# Antibody mutations against ribosomal protein uS12m

The target is the crustacean small ribosomal subunit protein uS12m: MHKTGPVKKDRNRREPFDGKPQMKGVVLKTLIKKPKKPNSANRKCVLVRLTNGREMIAYVPGEGHNLQEHNIVLCEVHRLRDVPGVKIRCIRGKYDLGHVIKK

The starting antibody Fv, numbered sequentially along each chain, is: VH: EVQLQQPGPVLVKPGASVRMSCKASGYTFTDHNINWVKQSHGKSLEWIGIIVPFAGYTKYNQKFKGKATLTVDTSSSTAYMELNSLTSEDSAVYYCTRDFGSEHGAGSLLYWGQGTSVTVSS VL: DVVLTQTPLSLPVNIGDQASISCKSTKSLVQPFGGTNLDWYLQKPGQSPQLLIYLISKRASGVPDRFSGSGSGTDFTLKISRVEAEDLGVYYCFQRNYDPTFGSGTKLEIK

Structure prediction before any mutation:
Amino acid sequence: MHKTGPVKKDRNRREPFDGKPQMKGVVLKTLIKKPKKPNSANRKCVLVRLTNGREMIAYVPGEGHNLQEHNIVLCEVHRLRDVPGVKIRCIRGKYDLGHVIKK
Amino acid sequence: EVQLQQPGPVLVKPGASVRMSCKASGYTFTDHNINWVKQSHGKSLEWIGIIVPFAGYTKYNQKFKGKATLTVDTSSSTAYMELNSLTSEDSAVYYCTRDFGSEHGAGSLLYWGQGTSVTVSS
Amino acid sequence: DVVLTQTPLSLPVNIGDQASISCKSTKSLVQPFGGTNLDWYLQKPGQSPQLLIYLISKRASGVPDRFSGSGSGTDFTLKISRVEAEDLGVYYCFQRNYDPTFGSGTKLEIK
């Protein structure tokens, strides 16, 4: 007779998005987060409300952005380990967040 | 082709309300915001407000809080604006407009409806 | 609220002339995270407004390169290097750094 083991809690990397790989959000405000590393540039972030109603802080990768309250962004799961509380990031080139313009 | 269809001219009495539509086509309605703009005859353009269709999130120009109400019906890809307690000052052309999109012009008003002329007359 | 004042209010020109329209803001249009959200629109007679320039100087798709935008802070300029008949109408600047506002308008007309 085989015993079943304890129920394993599965930490789904897509948990904030109810199993979806990406999720839309509306920008509520813009933020700057300071990373742990000395002499590292500050991380530009936004507070978003996702389509599932969750509010999360999303990292905005690359240099510069023109996001404001009411802008729409697409987010993916991406833990920024050196900045506490940032577990998702915005995807450039989607909705209201353009590509980084190289100079 | 992105299109925003607005109804033709309306004549309304003072004190009444009017609700006008903005039927969107040619894109995924829940992926872009709808702005509303007022143009009184012989006057500049005024921004009324914005609605985020997937969230129902609205932001209003302070001048139009209490005057205008923005809503959406995502199942029909239609945005609505209701104006209440109409006076002659509300006689204008009202535009709905969609922003530029995701690339580099978020918030720029690229796609415009043809406008709805509202005349408030006794 | 941010007020955008355009000069001149009326700009008569001949076909082929250079035209220049000023837009002045009561508040500096600078954001901590990005550029300046200042647009230019043209409303031709009987038509809805159309986007010409965004982010001070970037031309919208299909806009001829005779249109150029410049400026910073509170002072912005739209230039048309050689006016054509199709350029007639009212030009508006528009800012989105704060609660959005349109400029007072400049009517471009042929002498």

Every structure and outcome here is computed, and none is measured.

## Heavy N33F

Q: What does N33F do in heavy CDR-H1?

A: It ranks far worse than the starting design. Asparagine hydrogen-bonds to the backbone of target H70 and rests against I72. Phenylalanine is bulkier and cannot make that bond, which may be why no reliable binding pose emerges.

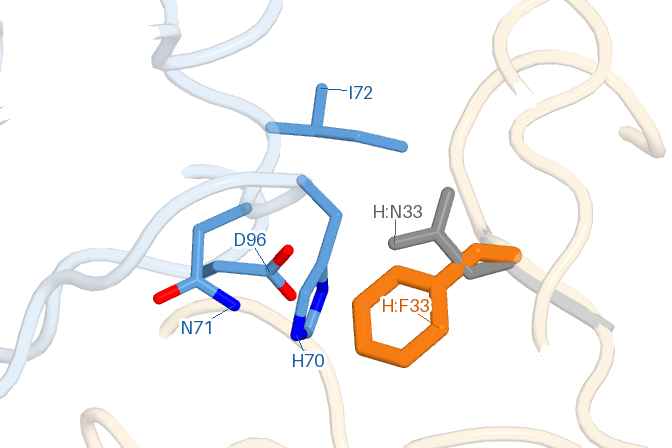
Heavy N33F (old side chain gray, new orange) is overlaid on the earlier pose near target H70 and I72 (blue). Here and below, any dashes link polar atoms that lie close in one sampled model; the text counts only contacts that most of the models share.

## Heavy F54N+D99A

Q: How does pairing F54N in CDR-H2 with D99A in CDR-H3 fare?

A: The candidate ranks far worse. Heavy F54 covers target K24, G25, V26, T51 and I72, while heavy D99 sits near the like-charged target D96. Any relief from removing that charge cannot be separated from losing the ring, and the new pose is uncertain.

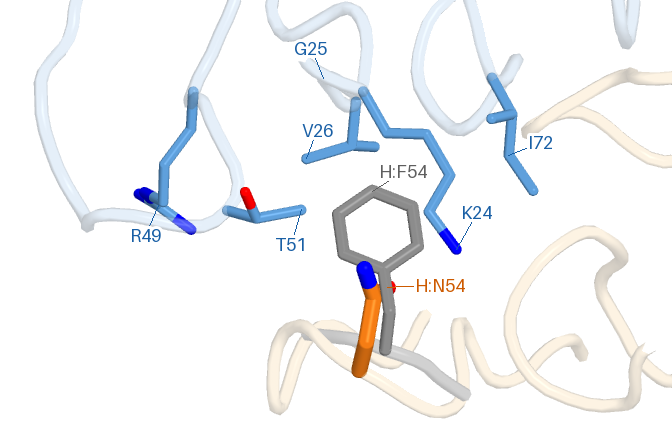
Heavy F54N is overlaid on the earlier pose beside target V26, T51 and I72.

## Heavy K59Y + light R96L

Q: What follows from replacing these positively charged residues?

A: Predicted binding diminishes sharply. Heavy K59 forms a salt bridge with target E69, which tyrosine cannot do. Light R96, in CDR-L3, bonds to target Q68 through its backbone, which leucine could in principle preserve. Without a dependable pose, neither mutation can be singled out.

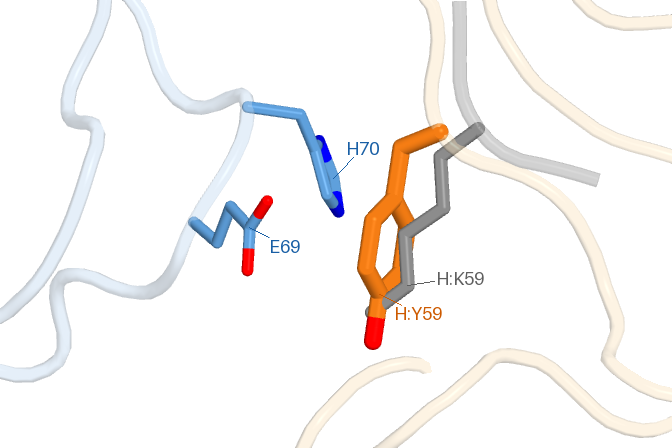
Heavy K59Y is shown with target E69 and H70.

## Heavy F54L

Q: How does leucine compare with phenylalanine at heavy 54?

A: It ranks far worse, and the model cannot place the antibody with confidence. Leucine is still hydrophobic, but probably lacks the broad, flat face needed to cover the target strand at K24, G25 and V26.

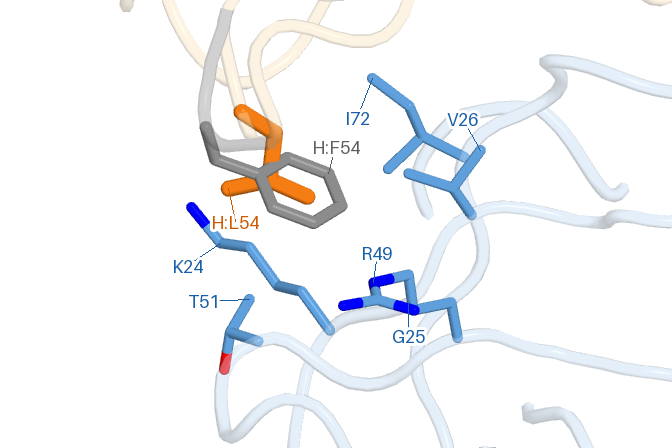
Heavy F54L appears beside target K24, G25 and V26.

## Heavy D31E

Q: What happens when this CDR-H1 acid is lengthened?

A: The mutation is predicted to diminish binding greatly. Aspartate pairs with target K24 and lies against Y95. Glutamate keeps the charge yet yields no trustworthy pose, suggesting that reach matters too.

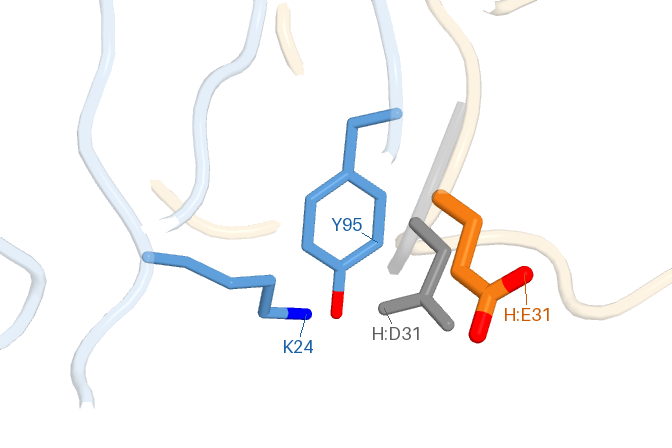
Heavy D31E is drawn with target K24 and Y95.

## Heavy I50V+F54R

Q: How do valine and arginine perform at these CDR-H2 positions?

A: Together they rank far worse, with no settled pose. Valine shortens a side chain that touches target H70, and arginine brings positive charge to a position beside target K24. Either could hurt, so the starting design remains the running best.

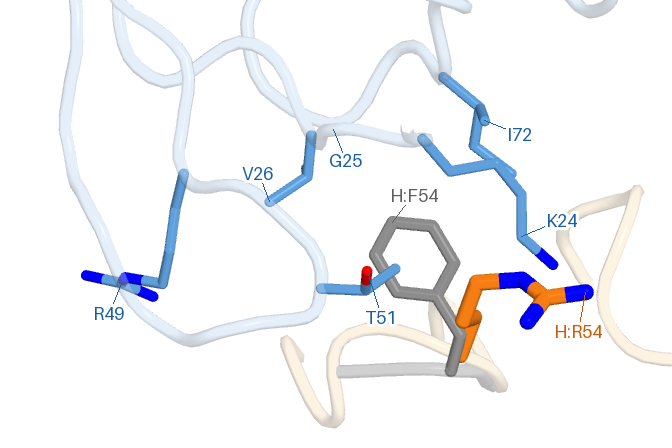
Heavy F54R is overlaid on the earlier pose near target K24, V26 and R49.

## Light N37R

Q: What is the effect of arginine at light 37, in CDR-L1?

A: It ranks better and becomes the running best. Asparagine hydrogen-bonds only to target Q68. Arginine keeps that bond, adds one to the backbone of N66 and lies along both residues, so its length and hydrogen-bond donors seem to suit this polar loop. Nearby, light F33 gives up target T30, L31 and I32 and gains E63.

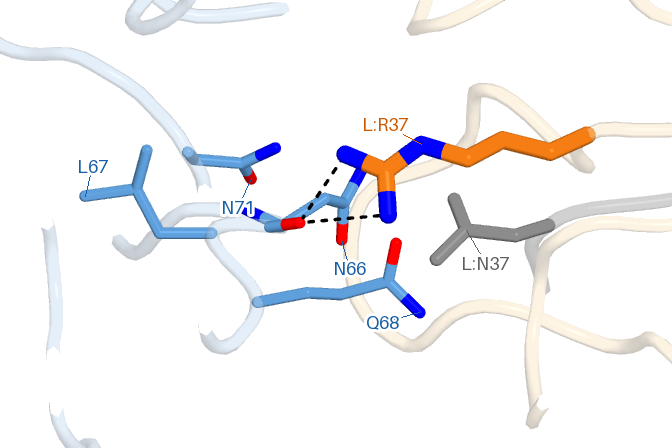
Light N37R is shown with target N66 and Q68.

## Heavy Y57L

Q: What comes of exchanging this CDR-H2 tyrosine for leucine?

A: The exchange is predicted to boost binding and is carried forward. Tyrosine touches target V26, L28, E69 and H70 and hydrogen-bonds to E69. Leucine keeps only V26 and H70, while heavy K59 gains contact with H70. A compact hydrophobic group may fit these strands more comfortably, though the contacts alone do not explain the gain.

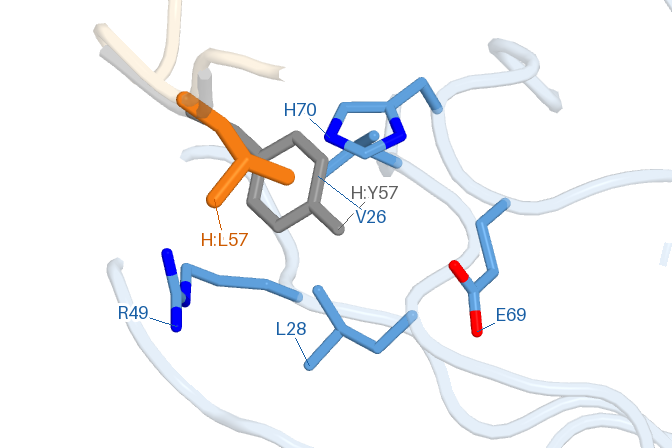
Heavy Y57L appears with target V26, L28, E69 and H70.

## Heavy H104G

Q: How does the design respond to removing this CDR-H3 side chain?

A: It ranks worse than the running best. Histidine only grazes target G98, and glycine only grazes N66. The cost may be indirect, through a more flexible loop: light G34 loses its backbone bond to target N66, and light F33 leaves target E63 and G64.

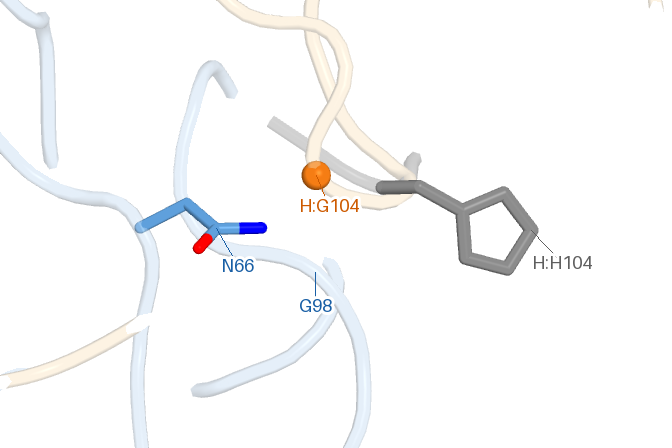
Heavy H104G is drawn with target N66 and G98.

## Heavy F54M

Q: What does methionine do at heavy 54?

A: Modelled binding diminishes steeply. Methionine touches target G25, V26 and T51 but misses K24 and I72, and heavy T30 loses its backbone bond to target K24. A slender, flexible chain apparently cannot fill the ring's footprint.

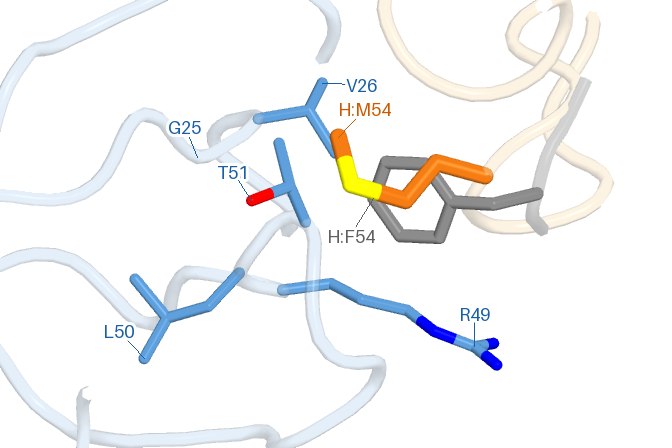
Heavy F54M is shown near target G25, V26 and T51, with the old binder laid onto the new pose.

## Heavy G105F + light R37N

Q: What if heavy 105 takes phenylalanine while light 37 returns to asparagine?

A: The combination ranks far worse. In CDR-H3, glycine has no steady target contact, and phenylalanine merely brushes G98. Light N37 bonds to target N66 but lacks arginine's hold on Q68. The reversal plausibly costs something, given arginine's earlier gain, though the added ring may contribute.

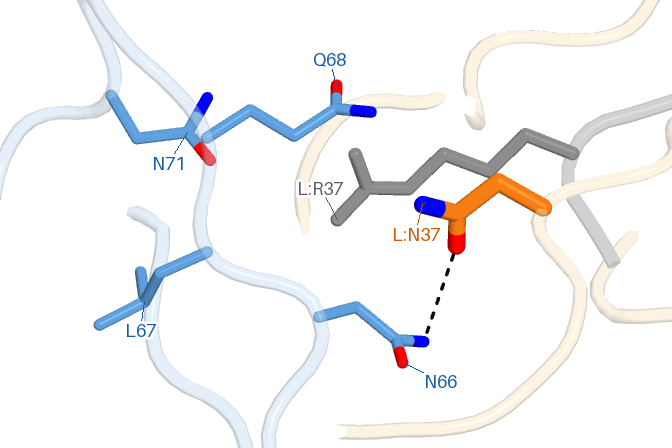
Light R37N appears beside target N66 and Q68.

## Heavy G107N

Q: What does asparagine bring to this CDR-H3 position?

A: The ranking is essentially unchanged, and the mutation is not kept. Glycine makes no lasting contact, whereas asparagine hydrogen-bonds to target N71 and D96. Those bonds may only repay the cost of stripping water from the polar groups.

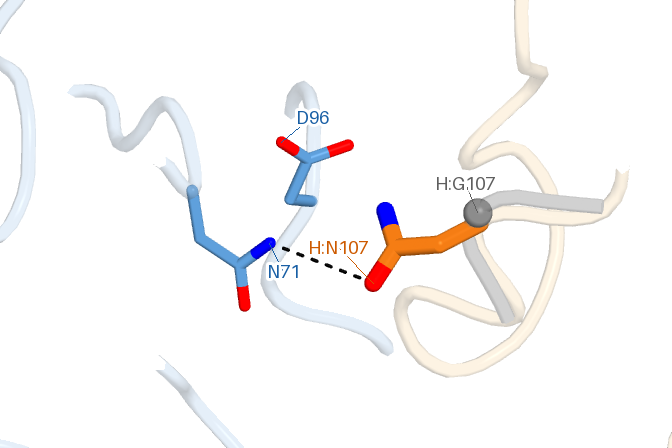
Heavy G107N is drawn with target N71 and D96.

## Light G34Y

Q: How does tyrosine fare in place of this CDR-L1 glycine?

A: It is predicted to diminish binding. Glycine's backbone bonds to target N66. Tyrosine instead bonds to R92 and the G64 backbone, and lies against G64, H65 and N66. The wider contact does not explain the loss; perhaps the loop needs glycine's conformational freedom.

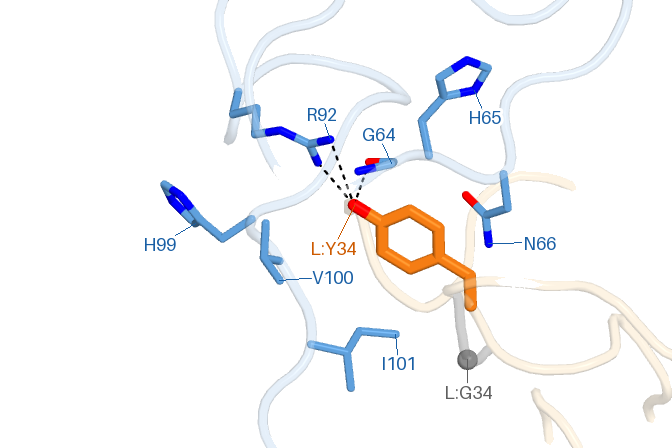
Light G34Y is shown with target G64, H65, N66 and R92.

## Light R37Y

Q: Where does tyrosine at light 37 leave the design?

A: It ranks far worse. Tyrosine still touches target N66 and Q68 but makes neither of arginine's hydrogen bonds, and light G34 also loses its bond to target N66. This loop seems to reward polar bonding more than bulk.

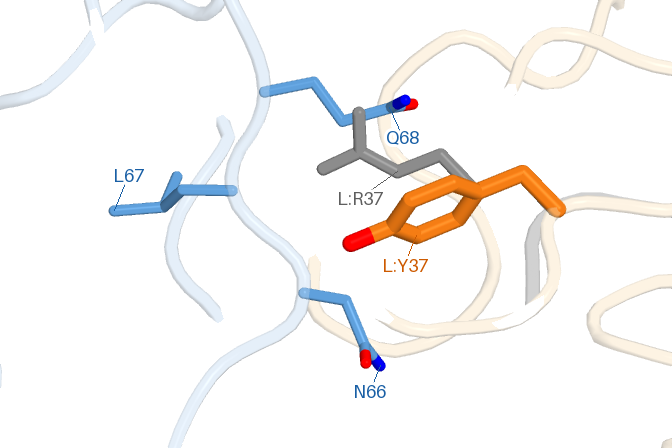
Light R37Y appears near target N66 and Q68, with the old binder laid onto the new pose.

## Heavy F54H

Q: What about histidine's ring at heavy 54?

A: Predicted binding drops heavily, and no convincing pose is found. Histidine is flat but smaller and more polar than phenylalanine, probably a poor match for target V26 and I72.

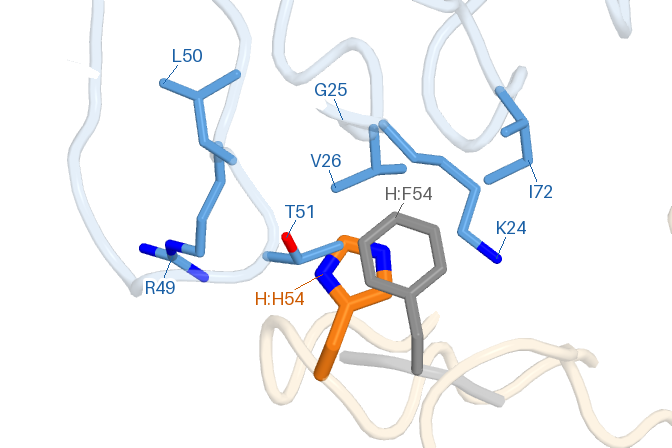
Heavy F54H is drawn with target V26, T51 and I72.

## Heavy D31Y

Q: How does tyrosine compare with aspartate at heavy 31?

A: It ranks far worse and leaves the pose unresolved. Tyrosine cannot form aspartate's salt bridge with target K24 and needs more room beside Y95. Together with the glutamate result, this points to a need for a short acid.

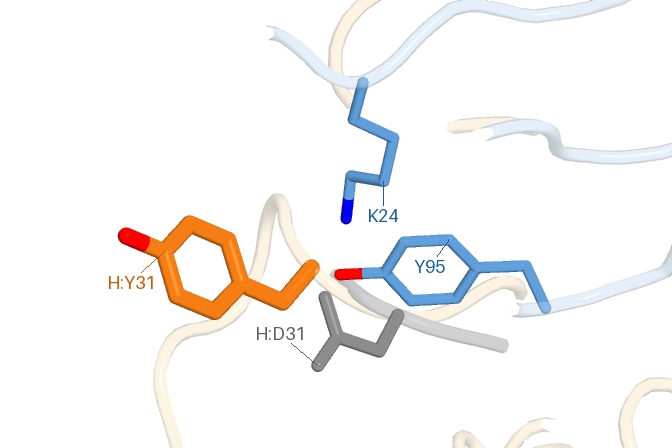
Heavy D31Y is shown beside target K24 and Y95.

## Heavy V52T+G101T

Q: What do threonines do at heavy 52 and 101?

A: The pair ranks better and becomes the running best. In CDR-H2, valine touches target V26 and H70; the similarly shaped threonine touches V26 and I72 and hydrogen-bonds to H70. In CDR-H3, glycine skims target Y95 and D96, while threonine settles against Y95. Heavy L57 also gains target L28. Either mutation could account for the improvement.

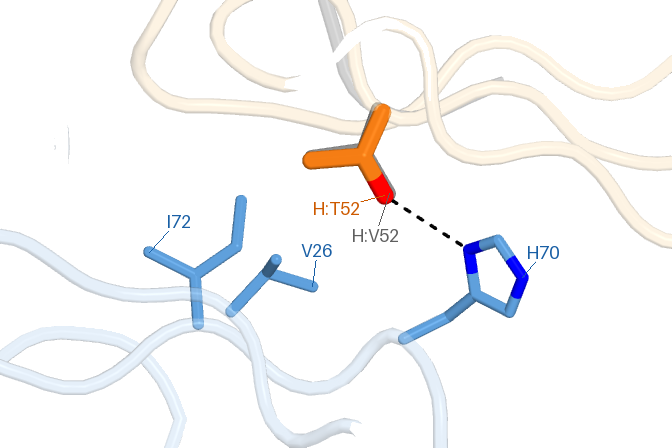
Heavy V52T appears with target V26, H70 and I72.

## Heavy F54L

Q: How does leucine at heavy 54 fare in this updated background?

A: It ranks worse, a milder setback than before. Leucine reaches target K24, G25 and T51 but not V26 or I72, and heavy T30 loses its hydrogen bonds to target K24. The smaller side chain again seems to cover too little.

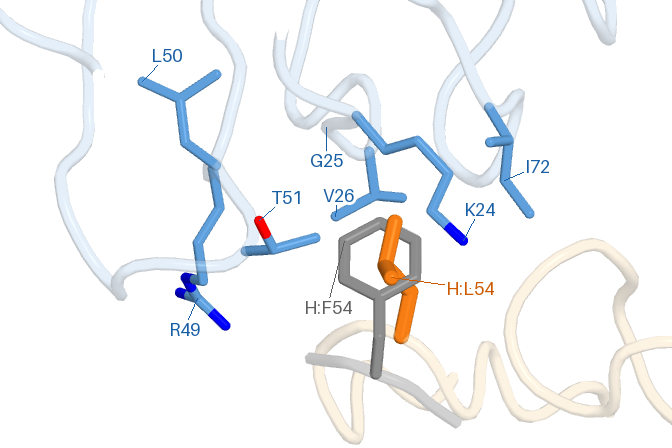
Heavy F54L is drawn with target K24, G25, V26, T51 and I72.

## The final design

The overall best carries heavy V52T+Y57L+G101T and light N37R. It ranks far better than the start, with a confidently modelled interface.

Its sequence is: VH: EVQLQQPGPVLVKPGASVRMSCKASGYTFTDHNINWVKQSHGKSLEWIGIITPFAGLTKYNQKFKGKATLTVDTSSSTAYMELNSLTSEDSAVYYCTRDFTSEHGAGSLLYWGQGTSVTVSS VL: DVVLTQTPLSLPVNIGDQASISCKSTKSLVQPFGGTRLDWYLQKPGQSPQLLIYLISKRASGVPDRFSGSGSGTDFTLKISRVEAEDLGVYYCFQRNYDPTFGSGTKLEIK

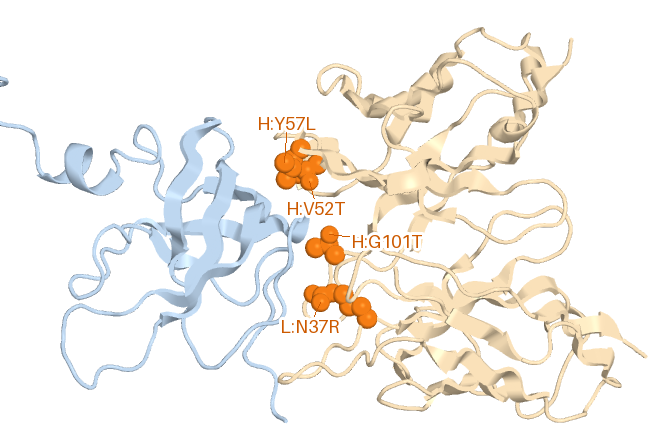
The final complex shows the target in pale blue, the binder in pale orange and the changed side chains as orange spheres.

## What this target wants from a binder

The predictions favor a broad, nonpolar ring at heavy 54, covering target K24, G25, V26, T51 and I72. Beside it they favor compact residues: leucine at heavy 57 against target V26, L28 and H70, and threonine at heavy 52 bonding to H70. That threonine is supported only jointly with heavy T101, which rests on target Y95.

Around this patch, they favor polar groups of the right reach: a short acid at heavy 31 for target K24, asparagine at heavy 33 for the target H70 backbone, and arginine at light 37 for target N66 and Q68. Heavy T30 also bonds to target K24, and heavy K59 pairs with target E69, though neither is tested alone.

They disfavor smaller, more flexible or polar replacements for heavy F54, aromatic side chains at heavy 31 and 33 or light 34 and 37, and glycine at heavy 104. Extra contacts alone, as heavy G107N and light G34Y show, do not ensure better predicted binding.